# Nanobody mutations against an archaeal methyltransferase domain

The target is a methyltransferase small domain-containing protein from unclassified Theionarchaea: MLTIHTDPGVYGPEDDTFLLLEALRNEEFSGEGLEIGVGTGFIALNVCHHFKKVTGVDINPRAVELAVTNAHVNHIENVHFFESDLFSRVDGIFDVIICNPPYVPADENVVSVEDVAYHGGEDGRQVIDKFLVQFPQYLAPAGKVYLLQSSLSGIEKTVHTLKKMGFSSVIIARQKLFFEELVVFKIKEEE

The starting nanobody binder, numbered sequentially along its chain, is: QVQLQESGGGLVQAGGSLRLSCATSTHILSISAMAWFRQAPGKEREFVAVLSRRGGITDYANSVKNRFTISRDNAKNTVYLQMNSLKPEDTAVYYCAAETRSYSGGEINYYLNWGQGTQVTVSS

The two are predicted to dock like this:
Amino acid sequence: MLTIHTDPGVYGPEDDTFLLLEALRNEEFSGEGLEIGVGTGFIALNVCHHFKKVTGVDINPRAVELAVTNAHVNHIENVHFFESDLFSRVDGIFDVIICNPPYVPADENVVSVEDVAYHGGEDGRQVIDKFLVQFPQYLAPAGKVYLLQSSLSGIEKTVHTLKKMGFSSVIIARQKLFFEELVVFKIKEEE
Amino acid sequence: QVQLQESGGGLVQAGGSLRLSCATSTHILSISAMAWFRQAPGKEREFVAVLSRRGGITDYANSVKNRFTISRDNAKNTVYLQMNSLKPEDTAVYYCAAETRSYSGGEINYYLNWGQGTQVTVSS
């Protein structure tokens, strides 16, 4: 249905991307959407018809260019893509926030732009922890967050951190790989 | 099928360091995880370290934590195992493994492709 061009310098759709999309297809959305780590635009472009507008950001400017191209190719106009390190250049409040870390800020040990997309820090939590601290400022009342995470990067730590922040989390999708399990969290503010 | 070639094994004194390499025939970013296993004489093959494609997410066997580091060089399609503070009990054949997938009958299956191994011997 959608035509998604790929580029070796941009993290393309993979097992994690497909798991996240499948989880989002079962959800009801409206209002403003935000994707942190937009990549090729695969997620944003597949879900944008549920939203008034979807904002997508990426630290990799090649990803932003590619996502814009993919929106144009598919005649999609209700998206806005730009470069940002997580929320650093994001303004506004969003009804839905979507994140698939291994989206990682630039690290002095990163060898290439592709490595930035794959680098998650020593324990795999560098991006996750920064995301968790920042997202509440951008979440609308009754808003929801969808976060993809590997079992190798501390599932229990994420649940504990969210609970401490006043947020509930439910795993709404899983996929078992050989060395890890991928999960999708649905996160919302507790009553 | 992914082909793997290990190198860098050899004889080293206890407390020394060694770096193993594993070259892949396929673009390394198309491989969902790369791992190292080892097999000492008379023992079963055991897990050592894994690196997920997902941005440096790693795991290590307890016996090697803080001494071994798995890493990769995407441009060279190569995974490394840096082994520091080596002990005689680290003596083994070290195998590289790639988690790959196949699509068959509408299902995705995950399996490991193995290299032929490289010998590491740590003398006391």

None of these binders has been made or tested, so every structure and outcome is a prediction.

## Y111K

Is Y111K predicted to bind better than the starting design, worse, or the same? Better, and it is kept. Neither side chain at this CDR3 position makes steady target contact, so the benefit is probably indirect. The pose shifts: binder R53 gains a salt bridge to target D15, R101 trades target E14 for E180, and S52 loses its hydrogen bond to E180.

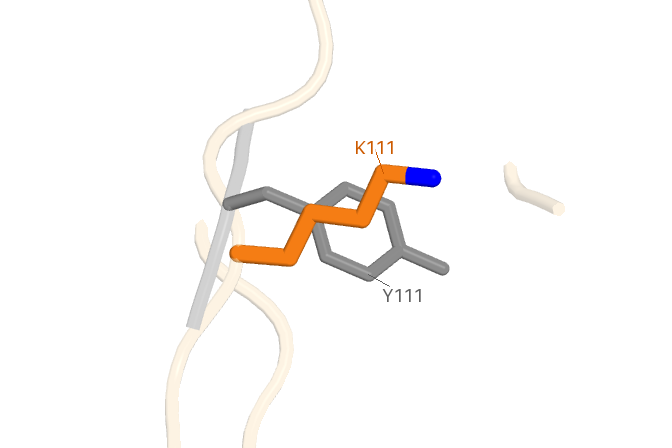
Y111K is shown with the old side chain gray and the new one orange, while target residues, otherwise blue, are too distant to be drawn. Only one of the repeated predictions is pictured each time, with dashes for its possible hydrogen bonds; the description keeps to bonds found in a majority of the models.

## V50F/S104D

Would V50F/S104D be expected to lose grip on the target? Yes, badly, and Y111K remains the best design so far. Binder V50 in CDR2 rests against target F179, while S104 in CDR3 has no steady partner. The mutations add bulk and negative charge, but no reliable complex emerges to show whether either is responsible.

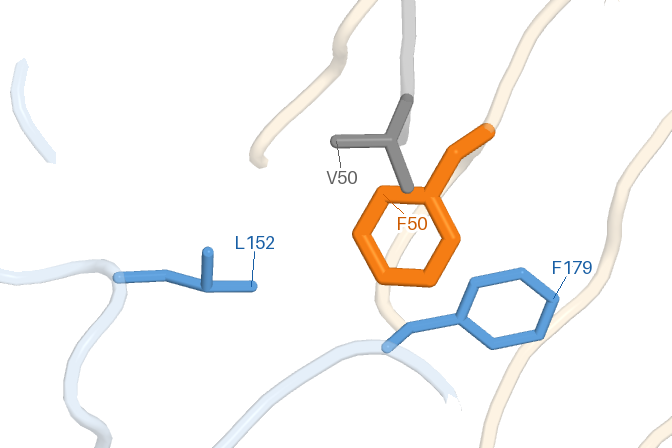
V50F is shown with target L152 and F179.

## E107L/Y110V

Does E107L/Y110V weaken or strengthen the predicted association? It weakens it, so the pair is dropped. In CDR3, binder residue 107 only grazes target Q175 either way, and V110 meets target L177 and F178 as the tyrosine does. Valine may cover that hydrophobic patch less fully, but the contacts do not settle the cause.

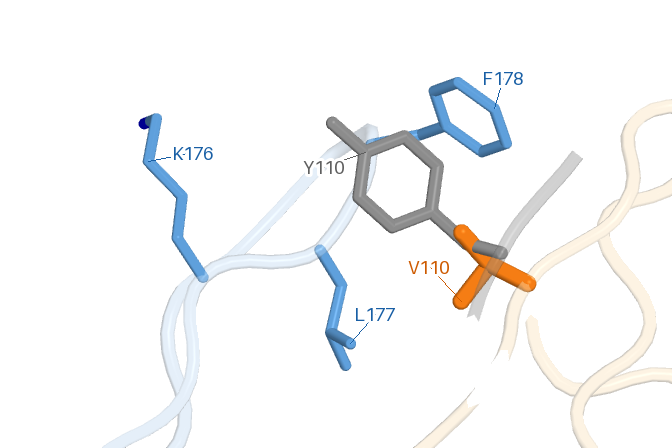
Y110V is shown with target K176, L177 and F178.

## L29I/R54K/E99W

How does L29I/R54K/E99W compare with the best design so far? Its predicted binding is far worse, with no dependable pose, and it is set aside. Binder L29 in CDR1 has no steady contact. However, R54 in CDR2 forms a salt bridge with target D16 and hydrogen bonds with N100 and the P101 backbone, while E99 in CDR3 bonds to the target's F178 backbone. Lysine offers fewer bonding directions and tryptophan lacks a carboxylate, so either could be costly.

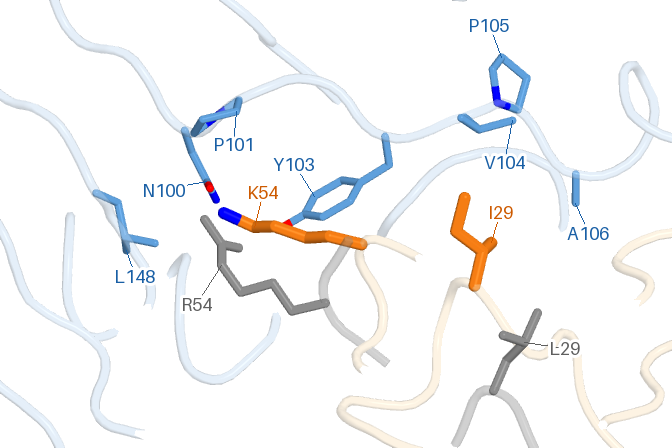
R54K and L29I are shown with target residues including N100, P101, Y103 and A106.

## L29D/A33I

Would L29D/A33I loosen the modelled grip? No, it stays about the same, and the pair is not kept. In CDR1, binder residue 29 still lacks a steady partner, while I33 retains alanine's contact with target F179 and also reaches E180. Binder R53 loses its salt bridge to target D15. There appears to be room for a larger nonpolar side chain at 33.

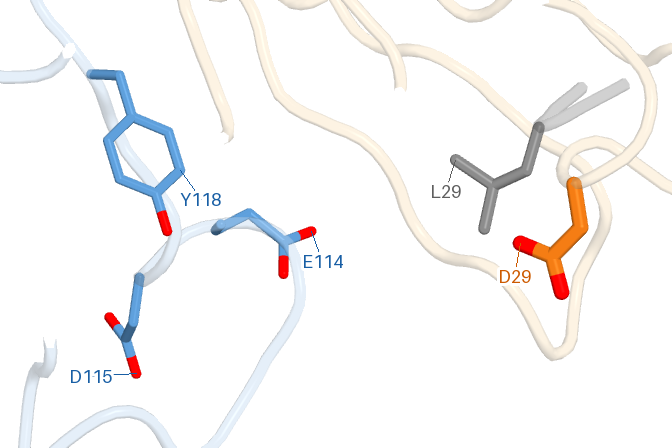
L29D is shown with target E114, D115 and Y118.

## L29V

Does L29V weaken or strengthen the computed association? It does neither, so leucine stays. Neither side chain holds a steady target contact, which probably explains why shortening this CDR1 residue matters little.

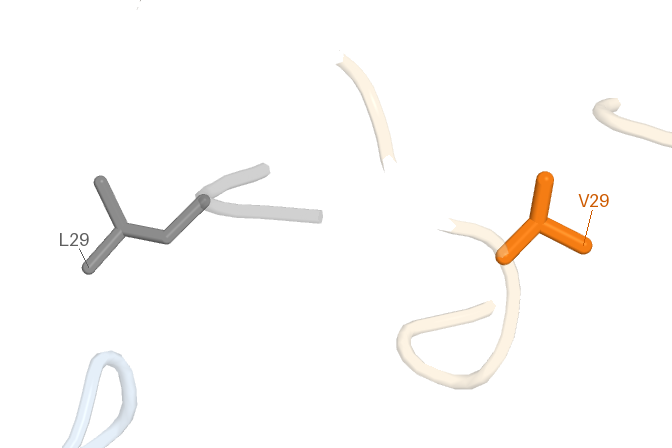
L29V is shown with the old binder laid onto the new pose and no target residue near enough to draw.

## A33S

Is A33S predicted to bind better, worse, or the same? Far worse, with no trustworthy pose, so it is dropped. The methyl group of binder A33 lies against target F179. Since isoleucine is tolerated here alongside L29D, the likely problem is serine's polar hydroxyl beside the aromatic ring.

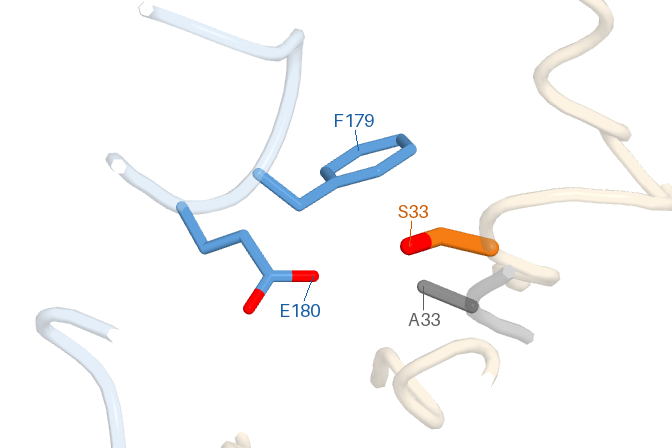
A33S is shown with target F179 and E180.

## V50F/R101F/Y103G

Would V50F/R101F/Y103G be expected to lose grip? No, its grip tightens greatly, and it becomes the best design so far. Binder F50 touches target L152 as well as F179. In CDR3, F101 gives up arginine's salt bridges to target D15 and E180 and lies against E14, D15 and F18. Binder G103 only brushes target F18, where the tyrosine rested.

The pose shifts, and binder S32, S52 and R53 gain polar contacts with target D15, E180 and D16, respectively. Removing the tyrosine may make room for F101, but no mutation can be credited alone. V50F is evidently acceptable in this company.

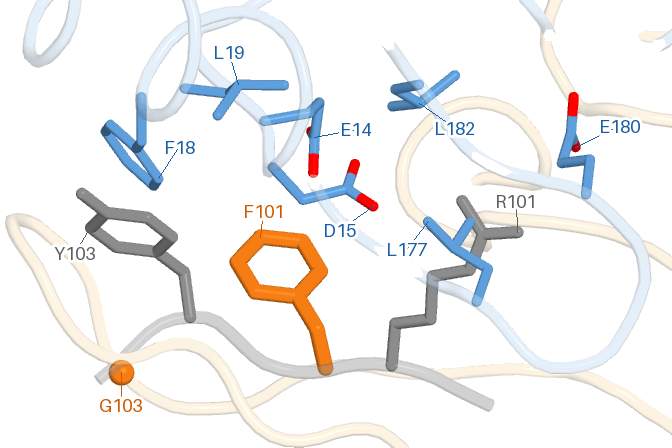
R101F and Y103G are shown with target residues including E14, D15, F18 and L177.

## S104D

Does S104D weaken or strengthen the predicted association? Neither, and it is not adopted. Binder S104 now touches target F18, whereas aspartate has no steady partner. Binder T69 gains a contact with target V113. The serine's contact seems dispensable.

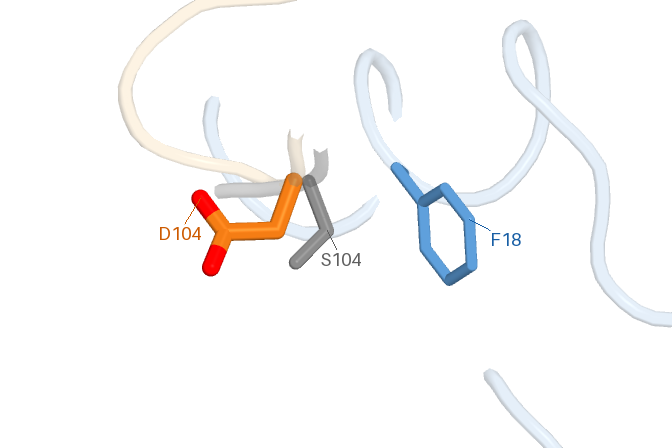
S104D is shown with target F18.

## E99N

How does E99N compare with the best design so far? Its modelled binding is far worse, without a credible pose, so glutamate stays. Binder E99 lies along target L177 and F178 and hydrogen bonds to the F178 backbone. Asparagine is shorter and neutral, and may be unable to keep that bond, which tryptophan would also struggle to reproduce.

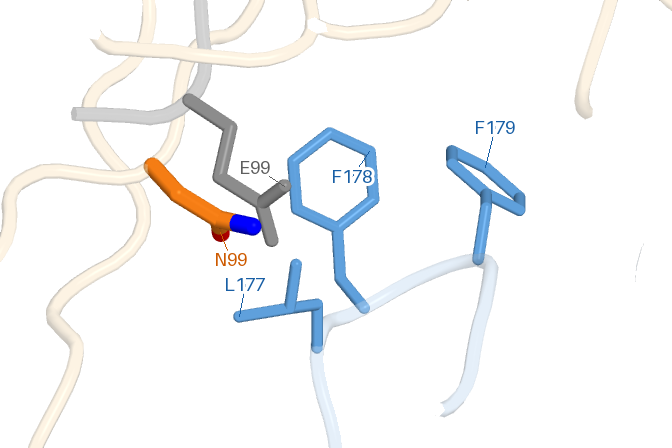
E99N is shown with target L177, F178 and F179.

## S32V/S104D

Would S32V/S104D loosen the predicted grip? No, it tightens it, and both mutations are kept. In CDR1, binder V32 gives up serine's hydrogen bond to target D15 and only skims D15 and L177, while D104 retains contact with target F18. The pose shifts, and binder R53 swaps a salt bridge with target D16 for one with E14. Because S104D alone changes little, valine seems to make the difference in this pairing, perhaps by repositioning the loops.

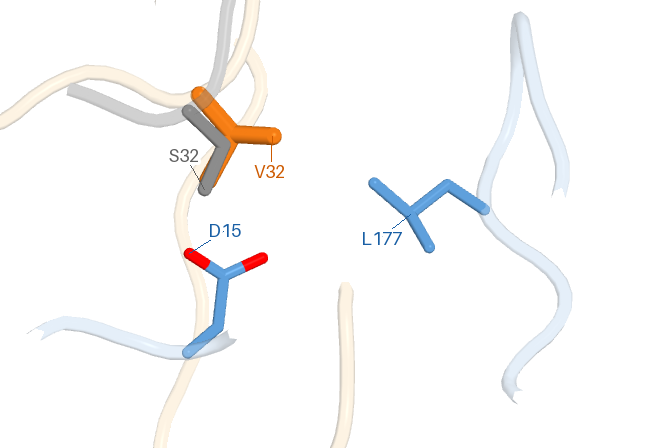
S32V is shown with target D15 and L177.

## S30K

Does S30K weaken or strengthen the computed association? It does neither, and serine stays. In CDR1, lysine turns a glancing contact with target E14 into a salt bridge, while binder E99 loses contact with target L177. The bridge may add little because binder R53 already pairs with that glutamate.

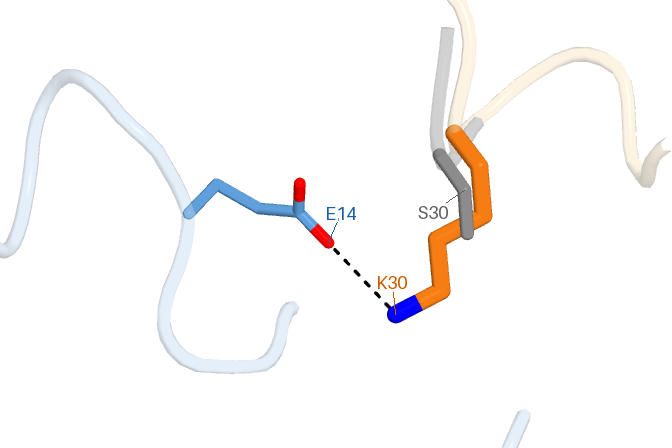
S30K is shown with target E14.

## F101I/D104I/L112M

Is F101I/D104I/L112M predicted to bind better, worse, or the same? Far worse, with no reliable pose, so it is discarded. In CDR3, binder F101 covers target E14, D15 and F18, D104 touches F18, and L112 meets F178 and F179. All the replacements are hydrophobic, which suggests that shape matters too, though the responsible mutation is unknown.

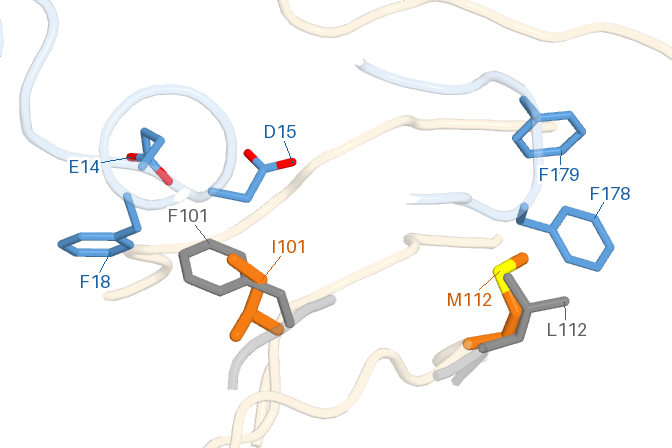
F101I and L112M are shown with target E14, D15, F18, F178 and F179.

## R54T

Would R54T be expected to lose grip? Yes, severely, leaving no convincing pose, so arginine stays. Binder R54 forms a salt bridge with target D16, hydrogen bonds to target N100 and Y103, and rests against L182. Threonine lacks both the reach and the charge. The earlier design containing R54K also fits a need for arginine's branched tip, though it carries other mutations.

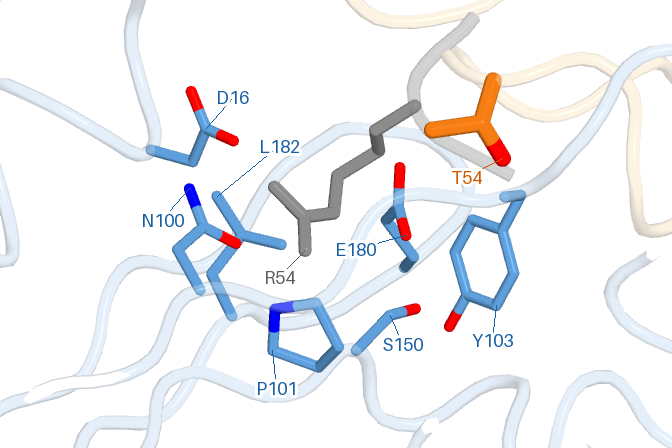
R54T is shown with target residues including D16, N100, Y103 and L182.

## S52A

Does S52A weaken or strengthen the predicted association? It strengthens it, and it is kept. In CDR2, alanine loses serine's hydrogen bond to target E180 and only lightly touches L152 and E180. The pose shifts, so the hydroxyl may constrain the fit more than it helps, but the contacts alone do not explain the gain.

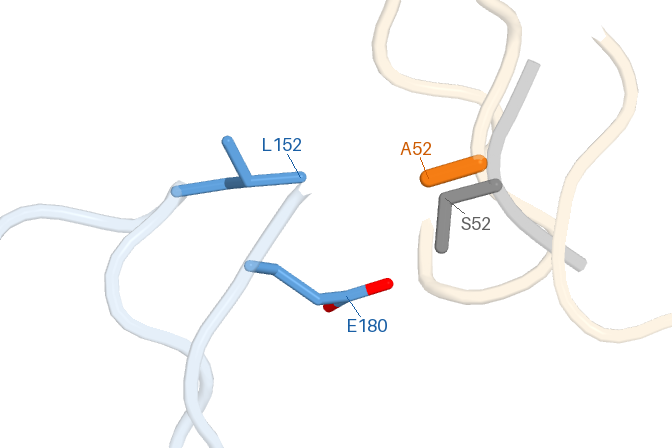
S52A is shown with target L152 and E180.

## F101T/G103S/Y110F

How does F101T/G103S/Y110F compare with the best design so far? Its predicted binding is far worse, and it is dropped. Binder T101 touches target D15 but loses E14 and F18, and S103 has no steady partner. Binder F110 still meets target L177 and F178 but cannot make tyrosine's hydrogen bond to D15. Binder D104 and L112 also lose contact with target F18 and F179, respectively. Reduced aromatic coverage and the missing hydroxyl are both plausible causes.

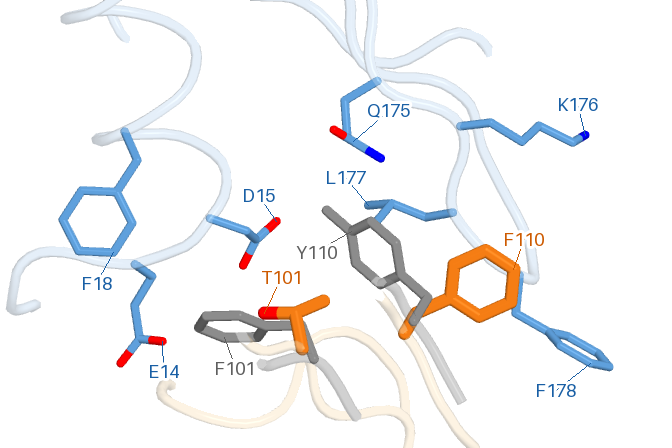
Y110F and F101T are shown with target residues including E14, D15, F18, L177 and F178.

## The overall best design

The best design carries S32V/V50F/S52A/R101F/Y103G/S104D/Y111K and is predicted to bind far better than the start: QVQLQESGGGLVQAGGSLRLSCATSTHILSIVAMAWFRQAPGKEREFVAFLARRGGITDYANSVKNRFTISRDNAKNTVYLQMNSLKPEDTAVYYCAAETFSGDGGEINYKLNWGQGTQVTVSS

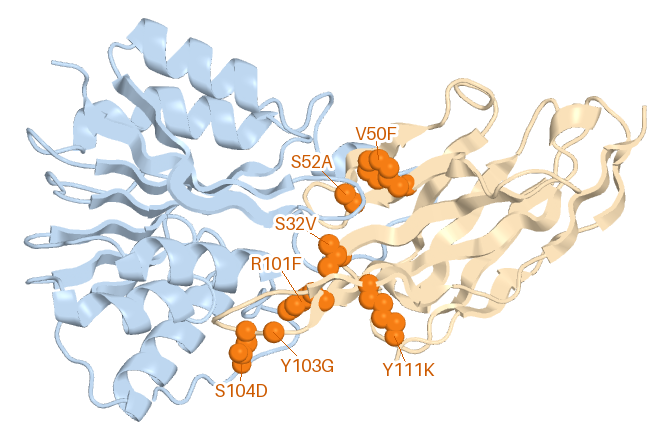
The whole final complex is shown with the target pale blue, the binder pale orange and the mutated side chains as orange spheres.

## What this target wants from a binder

The predictions favor a nonpolar cradle for target F179, formed by binder A33, A35, F37, F47, F50 and L112. They also favor arginine at binder 54 for target D16 and N100, and glutamate at 99 for the target's F178 backbone. Binder R53 supplies salt bridges to target E14 and D15. With less certainty, because these positions change only in combinations, they favor phenylalanine at binder 101 against target F18, glycine at 103, and tyrosine at 110 spanning target D15, L177 and F178.

The predictions argue against a hydroxyl at binder 33 and against shortening R54 or E99. Extra polar contacts are no guarantee of better computed binding: a salt bridge from binder 30 adds little, while nonpolar residues at 32 and 52 are favored despite the hydrogen bonds they give up.